Fitting a nanobody to a Brevibacterium YlxR domain

A surface that mixes exposed hydrocarbon with charged side chains poses an awkward problem: a binder must cover the greasy patches without burying charges that lack partners. This site on a YlxR domain-containing protein from Brevibacterium was such a surface, with leucines, valines, methionine and tryptophan set among acidic residues.

The target sequence was: MVSSNSAPERMCIGCRARAPQNDLLRLVLQTEPLRIAVDEDRALPGRGAWIHPQADCLEKAVKKSAFAAAFKQRIPRSAYEDHGKWLQKMDNK

The starting nanobody was: QVQLVETGGGSVQAGDSLTLSCAASERIPGVDIMGWYRQVPGKEREPVAALRLSSGGTNYADSVEGRFTISRDNAKNTMYLRMSSLKPEDTAVYYCAAIFSVRSRIYLYYWGQGTQVTVSS

Modelled complex:
Amino acid sequence: MVSSNSAPERMCIGCRARAPQNDLLRLVLQTEPLRIAVDEDRALPGRGAWIHPQADCLEKAVKKSAFAAAFKQRIPRSAYEDHGKWLQKMDNK
Amino acid sequence: QVQLVETGGGSVQAGDSLTLSCAASERIPGVDIMGWYRQVPGKEREPVAALRLSSGGTNYADSVEGRFTISRDNAKNTMYLRMSSLKPEDTAVYYCAAIFSVRSRIYLYYWGQGTQVTVSS
Repeated sequence: MVSSNSAPERMCIGCRARAPQNDLLRLVLQTEPLRIAVDEDRALPGRGAWIHPQADCLEKAVKKSAFAAAFKQRIPRSAYEDHGKWLQKMDNK
Repeated sequence: QVQLVETGGGSVQAGDSLTLSCAASERIPGVDIMGWYRQVPGKEREPVAALRLSSGGTNYADSVEGRFTISRDNAKNTMYLRMSSLKPEDTAVYYCAAIFSVRSRIYLYYWGQGTQVTVSS
């Protein structure tokens, strides 16, 4: 039985530290196209990965291929860089 | 729990206007980009308009520039897409997106459930 005041701990795939899951984002892998999505409601199907919502942790995950390890398949860059060049145009005046 | 809720979709005639709304149930930590994407059956979801919350900077798909305007109510967690001069090719499911962006390299998406816009000639 899980107590009402316990938040499960998960390991951040970036920094590998354990943290309460409420401090972490749950990520799932969607298909068609292959894309990493945030599962805020913890209702999306599939294998989940957990990560701090911090630049350092996300950069470590990319550098160490942590998404591939977590989702047990190759993860193309497009899965987390989706439309990035188009979005960057907001920064040009 | 954060949810993005789209409203304002419907069926209209070519030349008409519609305004879509996207309300977040609460502020999403770390999100600095809000946007609208659309999807036609059999095609991939494509960006339509985006707004950087911190700067107010915007971008539009070429096919909608000059016709669509993205905006945000500063006092609310609500974003809008005003669509004018609608064309049949604007027919699609429109999705609100909140985007956690890291160093302009990593983009993680929170998606709404979508709202249908249908434009008849």

Structures and outcomes alike were computed, and none was confirmed by experiment. Numbering runs sequentially along each chain, without an antibody scheme. Every swap was in the binder, and each candidate was made from and compared with the reference, the best design up to that point.

The first candidate carried Arg103→Gly, Ile106→Asp and Tyr107→Ser, all in CDR3, and was predicted to bind far more weakly than the starting reference. No reliable complex emerged. Arg103 had paired with target Glu59, Ile106 had rested on target Leu58, Val62 and Tyr80, and Tyr107 had reached target Leu87. Removing two large side chains and putting a carboxylate against hydrocarbon plausibly undid the loop's grip.

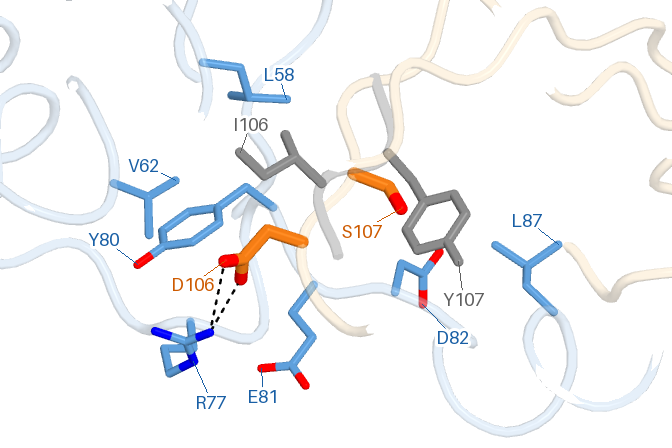
Ile106→Asp and Tyr107→Ser near target Leu58, Val62, Tyr80 and Leu87, with old side chains gray, new ones orange and target residues blue. Each close-up shows one of several predicted models, with close polar atoms joined by dashes; the description keeps to bonds found in a majority of the models.

With Leu51→Val, Ser104→His and Ile106→Thr, the nanobody was expected to bind much worse, and its placement became uncertain. Leu51 in CDR2 had only grazed target Met90, while Ser104 had made a backbone hydrogen bond to target Gln88. Threonine kept isoleucine's branching but brought a hydroxyl to a greasy patch, one possible cause.

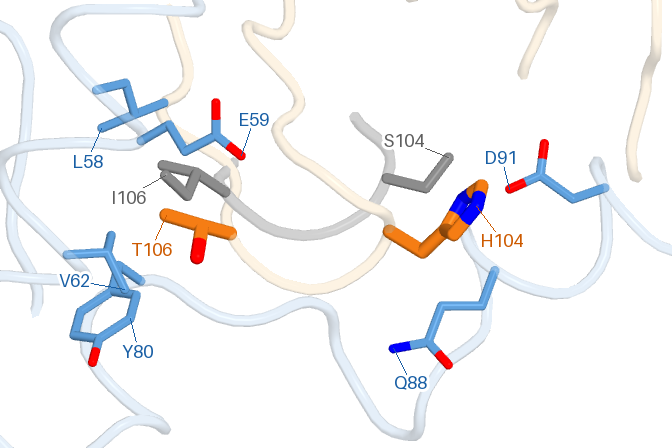
Ile106→Thr and Ser104→His beside target Leu58, Val62, Tyr80 and Gln88.

The Leu51→Val, Gly57→Lys and Thr58→Ser candidate was a keeper, with better predicted binding, and became the reference. In CDR2, Gly57 had hardly reached target Met90. Lysine lay against Met90 and target Lys93 and hydrogen-bonded to the latter's backbone, while binder Asn59 gained a hydrogen bond to Lys93. Binder positions 51 and 58 stayed marginal. Lysine's long stem and polar tip offered a likely explanation, though that swap was never isolated.

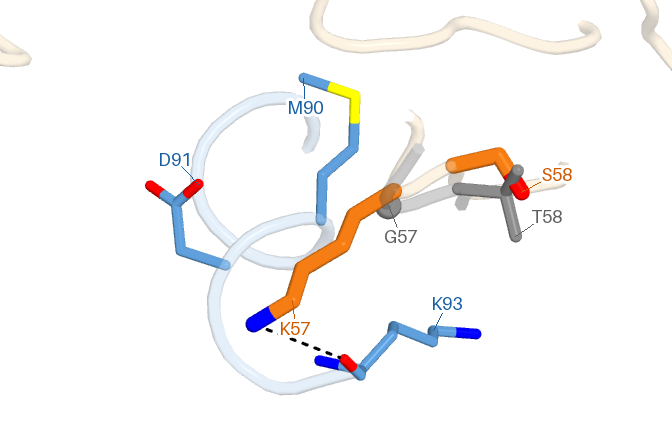
Gly57→Lys and Thr58→Ser near target Met90, Asp91 and Lys93.

After Arg52→Gly, Phe100→Ile and Ile106→Met, predicted engagement faded sharply, leaving no dependable pose. Arg52 had covered target Met90 and formed a salt bridge with target Asp91, and glycine could do neither. Phe100's contact with target Leu25 and Ile106's hydrophobic fit were altered too, so blame could not be assigned.

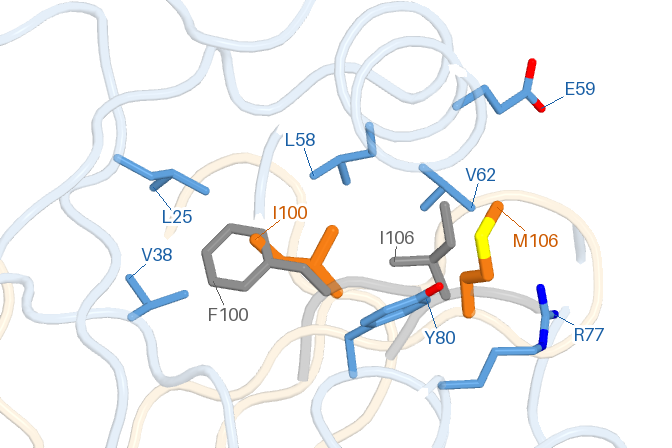
Ile106→Met and Phe100→Ile with target Leu25, Leu58, Val62 and Tyr80.

Against the reference, Ile99→Val, Phe100→Asp and Tyr110→Phe came out far weaker in the prediction, with no settled complex. These CDR3 residues had touched target Leu87, Leu25, and Val38 and Glu40, respectively. Two swaps were modest trims, whereas aspartate placed a charge near leucine, where shedding water would probably be costly.

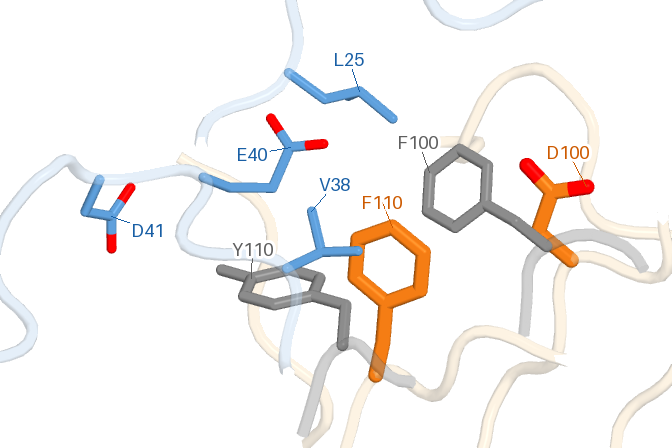
Tyr110→Phe and Phe100→Asp near target Leu25, Val38 and Glu40.

When Tyr107→Gln, Leu108→Phe and Tyr110→Asn were made, modelled binding was much worse and the nanobody could not be placed reliably. Both tyrosines had laid broad rings on the target, which small amides could hardly replace. Leu108 had nestled against target Leu27, Ile36 and Tyr80, where a rigid phenyl ring may have been too bulky.

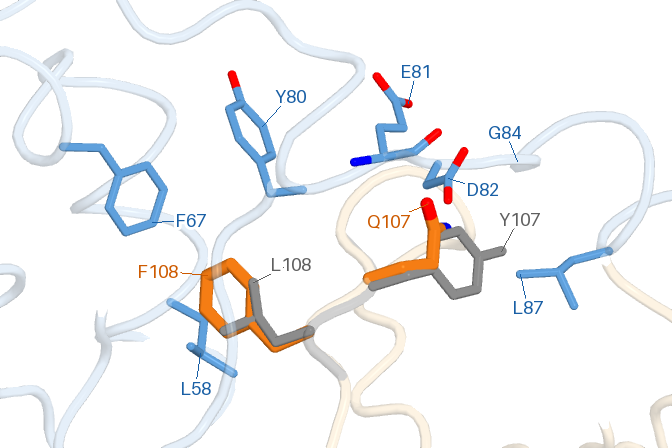
Tyr107→Gln and Leu108→Phe among target Leu58, Phe67, Tyr80 and Leu87.

The Arg52→Ile, Val102→Met and Ile106→Met candidate was dropped, with far poorer predicted binding and no convincing pose. Isoleucine could not reproduce the salt bridge to target Asp91. Val102 and Ile106 had shared target Leu58 and Glu59, and two flexible methionines may have fitted that helix less snugly.

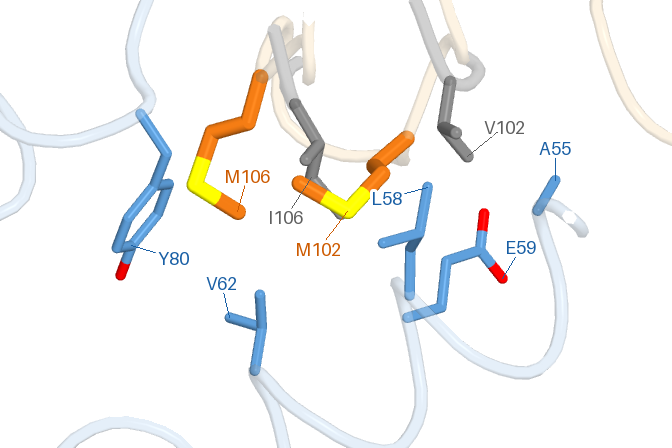
Val102→Met and Ile106→Met beside target Ala55, Leu58, Glu59 and Val62.

With Ala50→Pro, Lys57→Pro and Asn59→Gln, computed engagement fell steeply and the pose became indeterminate. Ala50 and Asn59 had both met target Trp86, with Asn59 hydrogen-bonding to its backbone, and Lys57 had reached target Lys93. Prolines lack a backbone NH and may have distorted the CDR2 strands, while glutamine's extra carbon could have displaced the amide.

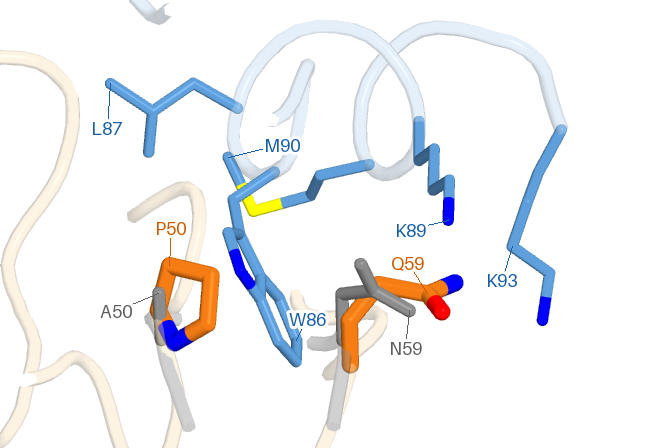
Asn59→Gln and Ala50→Pro near target Trp86, Met90 and Lys93.

Ile33→Met, Ser104→Phe and Tyr110→Leu gave a candidate predicted to be far weaker than the reference, although it still docked. Met33 in CDR1 kept target Leu87 and Met90, and Leu110 kept target Val38 and Glu40. Phe104 gave up the hydrogen bond to target Gln88 and leaned on target Glu59, against which binder Arg103 no longer packed. The ring may have intruded there, but these contacts hardly explained so large a drop.

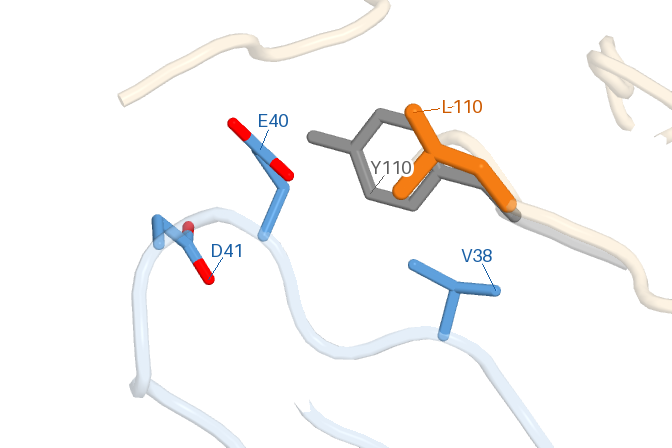
Tyr110→Leu beside target Val38, Glu40 and Asp41.

With Pro29→Arg, Phe100→Ile and Ser101→Val, the nanobody was predicted to bind far better, and this candidate became the reference. None of the new side chains touched the target consistently, and position 100 lost target Leu25. Elsewhere, binder Arg103 gained a salt bridge to target Asp56, Arg105 met target Glu81, and framework Gln3 hydrogen-bonded to target Asp41, while Ser104 released target Gln88. Branched residues may have reshaped CDR3, or added positive charge may have suited the acidic surface; the contacts did not settle it.

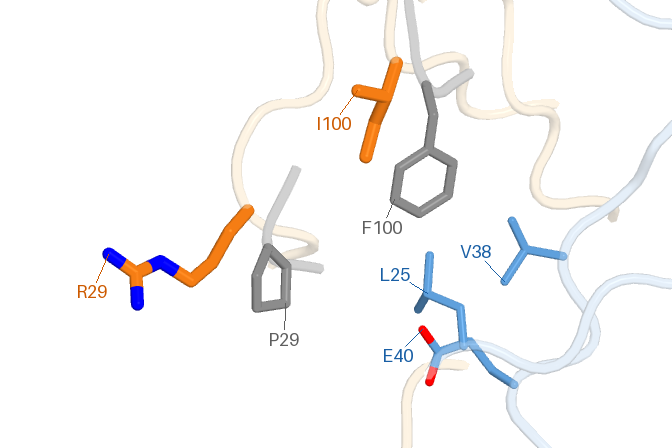
Phe100→Ile and Pro29→Arg with target Leu25, Val38 and Glu40.

The Arg52→Glu, Tyr109→Glu and Tyr110→Met candidate was discarded, its predicted binding much worse and its pose unresolved. Glu52 put a negative charge where arginine had paired with target Asp91, presumably inviting repulsion. Tyr109 had lain against target Arg35 and bonded backbone to backbone with target Val38, and replacing both adjacent rings may have loosened that pairing.

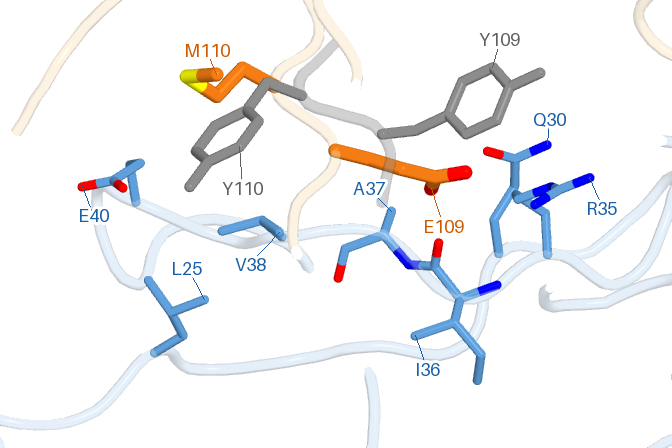
Tyr109→Glu and Tyr110→Met, laid onto the earlier design's pose, near target Arg35, Val38 and Glu40.

Following Ile33→Phe, Lys57→Ala and Arg103→Ala, expected engagement dropped greatly, with no trustworthy complex. Alanine could neither reach target Lys93 from position 57 nor span target Asp56 and Glu59 from position 103. Phenylalanine may also have crowded target Leu87 and Met90, where Ile33 had sat.

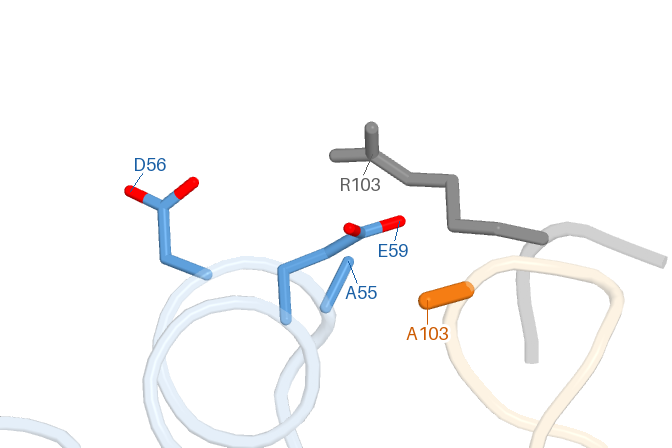
Arg103→Ala beside target Ala55, Asp56 and Glu59.

Relative to the reference, Arg103→His, Tyr107→Arg and Tyr109→Thr were far weaker in the calculation, which found no firm pose. Histidine was shorter than arginine and mostly neutral. Tyr107 had made backbone hydrogen bonds with target Arg35 and Tyr80 while covering target Leu87. Such bonds need no particular side chain, but the rings at 107 and 109 may have held the loop in register.

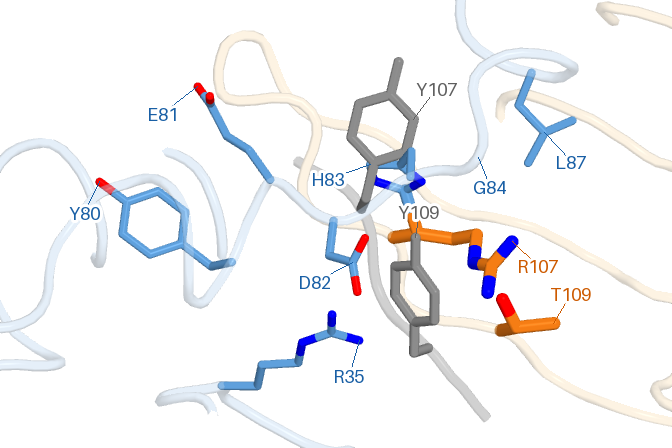
Tyr107→Arg and Tyr109→Thr near target Arg35, Tyr80, Asp82 and Leu87.

Once Lys57→Tyr, Ser58→Thr and Ile106→Leu were introduced, binding was expected to be much worse, and no credible complex formed. Threonine merely restored the starting residue, but tyrosine removed the amine near target Lys93's backbone. Leucine preserved Ile106's greasiness while moving its branch point, so shape may have mattered against target Leu58 and Val62.

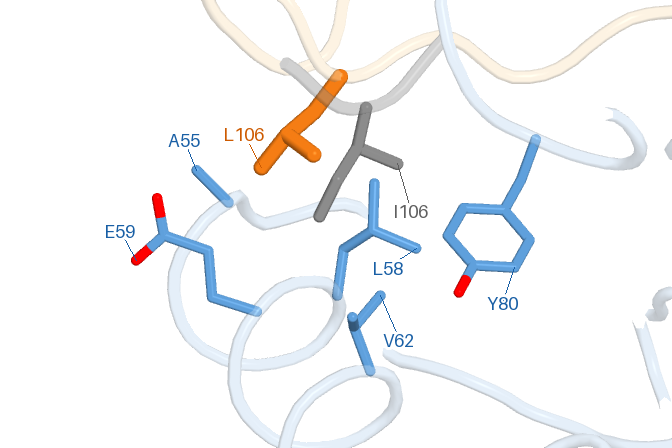
Ile106→Leu against target Leu58, Glu59, Val62 and Tyr80.

The Arg52→Tyr, Ser58→Asn and Arg105→Glu candidate was set aside, with far lower predicted affinity and no clear placement. Ser58 had been peripheral, but the arginines had formed salt bridges with target Asp91 and Glu81. Both pairings were forfeited, and Glu105 probably faced a like charge.

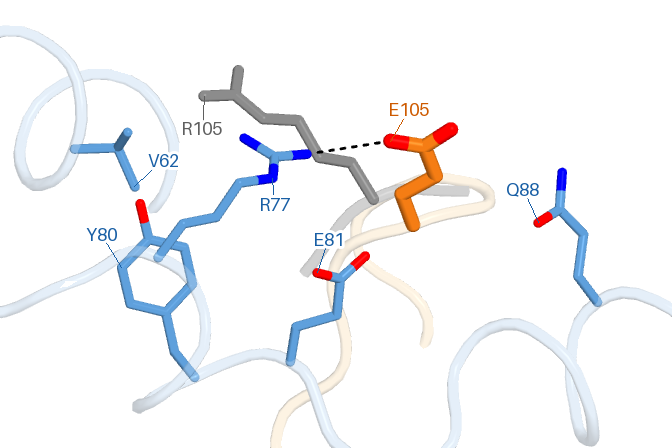
Arg105→Glu near target Arg77, Tyr80 and Glu81.

With Val51→Ile, Arg103→Tyr and Tyr109→Pro, modelled engagement weakened greatly, though a pose survived. Ile51 remained marginal. Tyr103 hydrogen-bonded to target Glu59 but made neither salt bridge. Pro109 kept the backbone bond to target Val38 and exchanged target Arg35 for Ala37 and His83. Binder framework residues Glu44 and Arg45 also let go of target Glu32, suggesting a shift beyond the swapped positions.

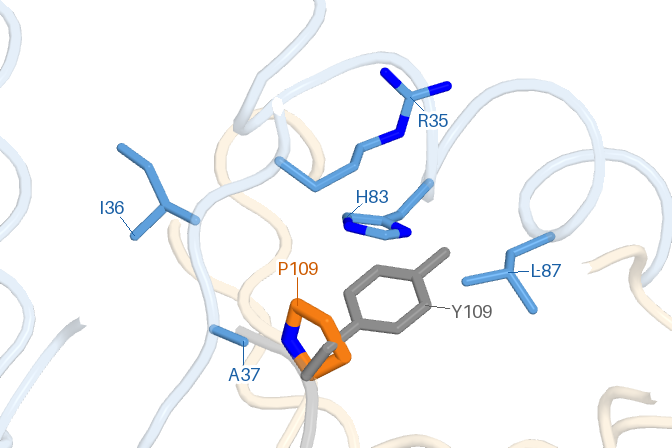
Tyr109→Pro among target Arg35, Ala37 and His83.

Val102→Phe, Arg103→Lys and Arg105→Trp were predicted to be about equivalent to the reference, which was retained. Phe102 extended its reach to target Pro53 and Gln54, and Trp105 spread across target Val62, Tyr80 and Glu81. Lys103 still lay on target Ala55 and Glu59, but the salt bridges from 103 and 105 disappeared, and binder Ile106 lost Val62. Added aromatic packing may have offset the lost charge pairs.

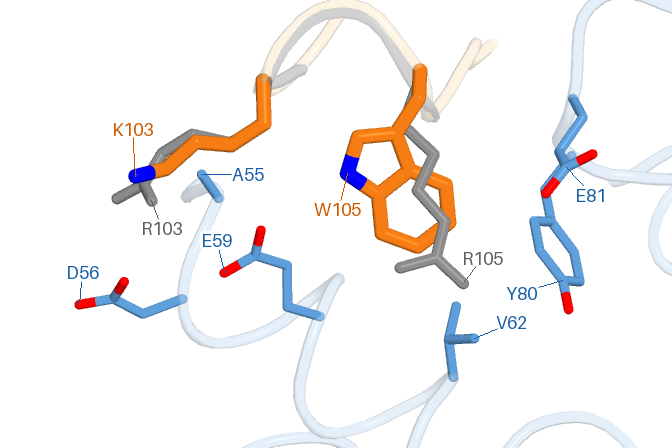
Arg105→Trp and Arg103→Lys near target Asp56, Glu59, Val62, Tyr80 and Glu81.

The best design overall combined Leu51→Val, Gly57→Lys and Thr58→Ser with Pro29→Arg, Phe100→Ile and Ser101→Val. It had a confidently modelled interface and was predicted to bind far better than the start.

Its sequence was: QVQLVETGGGSVQAGDSLTLSCAASERIRGVDIMGWYRQVPGKEREPVAAVRLSSGKSNYADSVEGRFTISRDNAKNTMYLRMSSLKPEDTAVYYCAAIIVVRSRIYLYYWGQGTQVTVSS

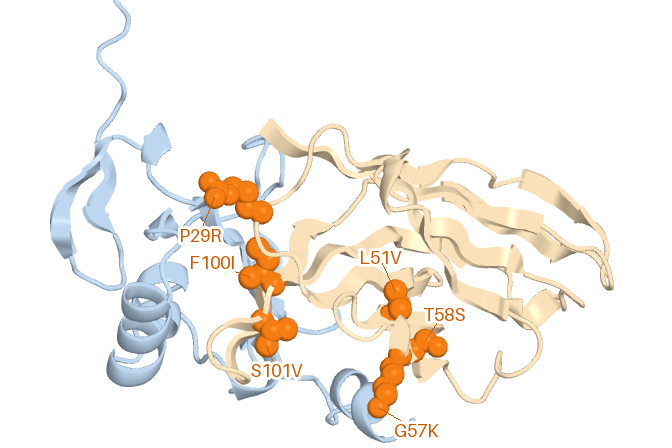
The whole final complex, target pale blue and binder pale orange, with side chains that differ from the start as orange spheres.

Because swaps came in groups, the preferences at individual positions remained inferences. Around target Trp86, Leu87 and Met90, the predictions favored compact binder residues, Ile33, Ala50 and Ile99, bordered by polar ones: Arg52 paired with target Asp91, Lys57 reaching the Lys93 backbone and Asn59 bonding to that of Trp86.

In CDR3, they favored branched Ile106 against target Leu58 and Val62, Leu108 beside it, and tyrosines at 107, 109 and 110, in the stretch that paired with the target backbone at Tyr80 and Val38. A long basic residue at 103 suited target Asp56 and Glu59, although its salt bridges were dispensable in one combination. Binder positions 102 and 105 accepted aromatics there, and position 100 did not need its ring.

The changes to avoid, by these predictions, were polar residues at 106, acids facing target Asp91 or Glu81, prolines at the CDR2 contacts and loss of the CDR3 tyrosines. Every candidate that replaced Arg52 or Ile106, even conservatively, was predicted to bind far worse.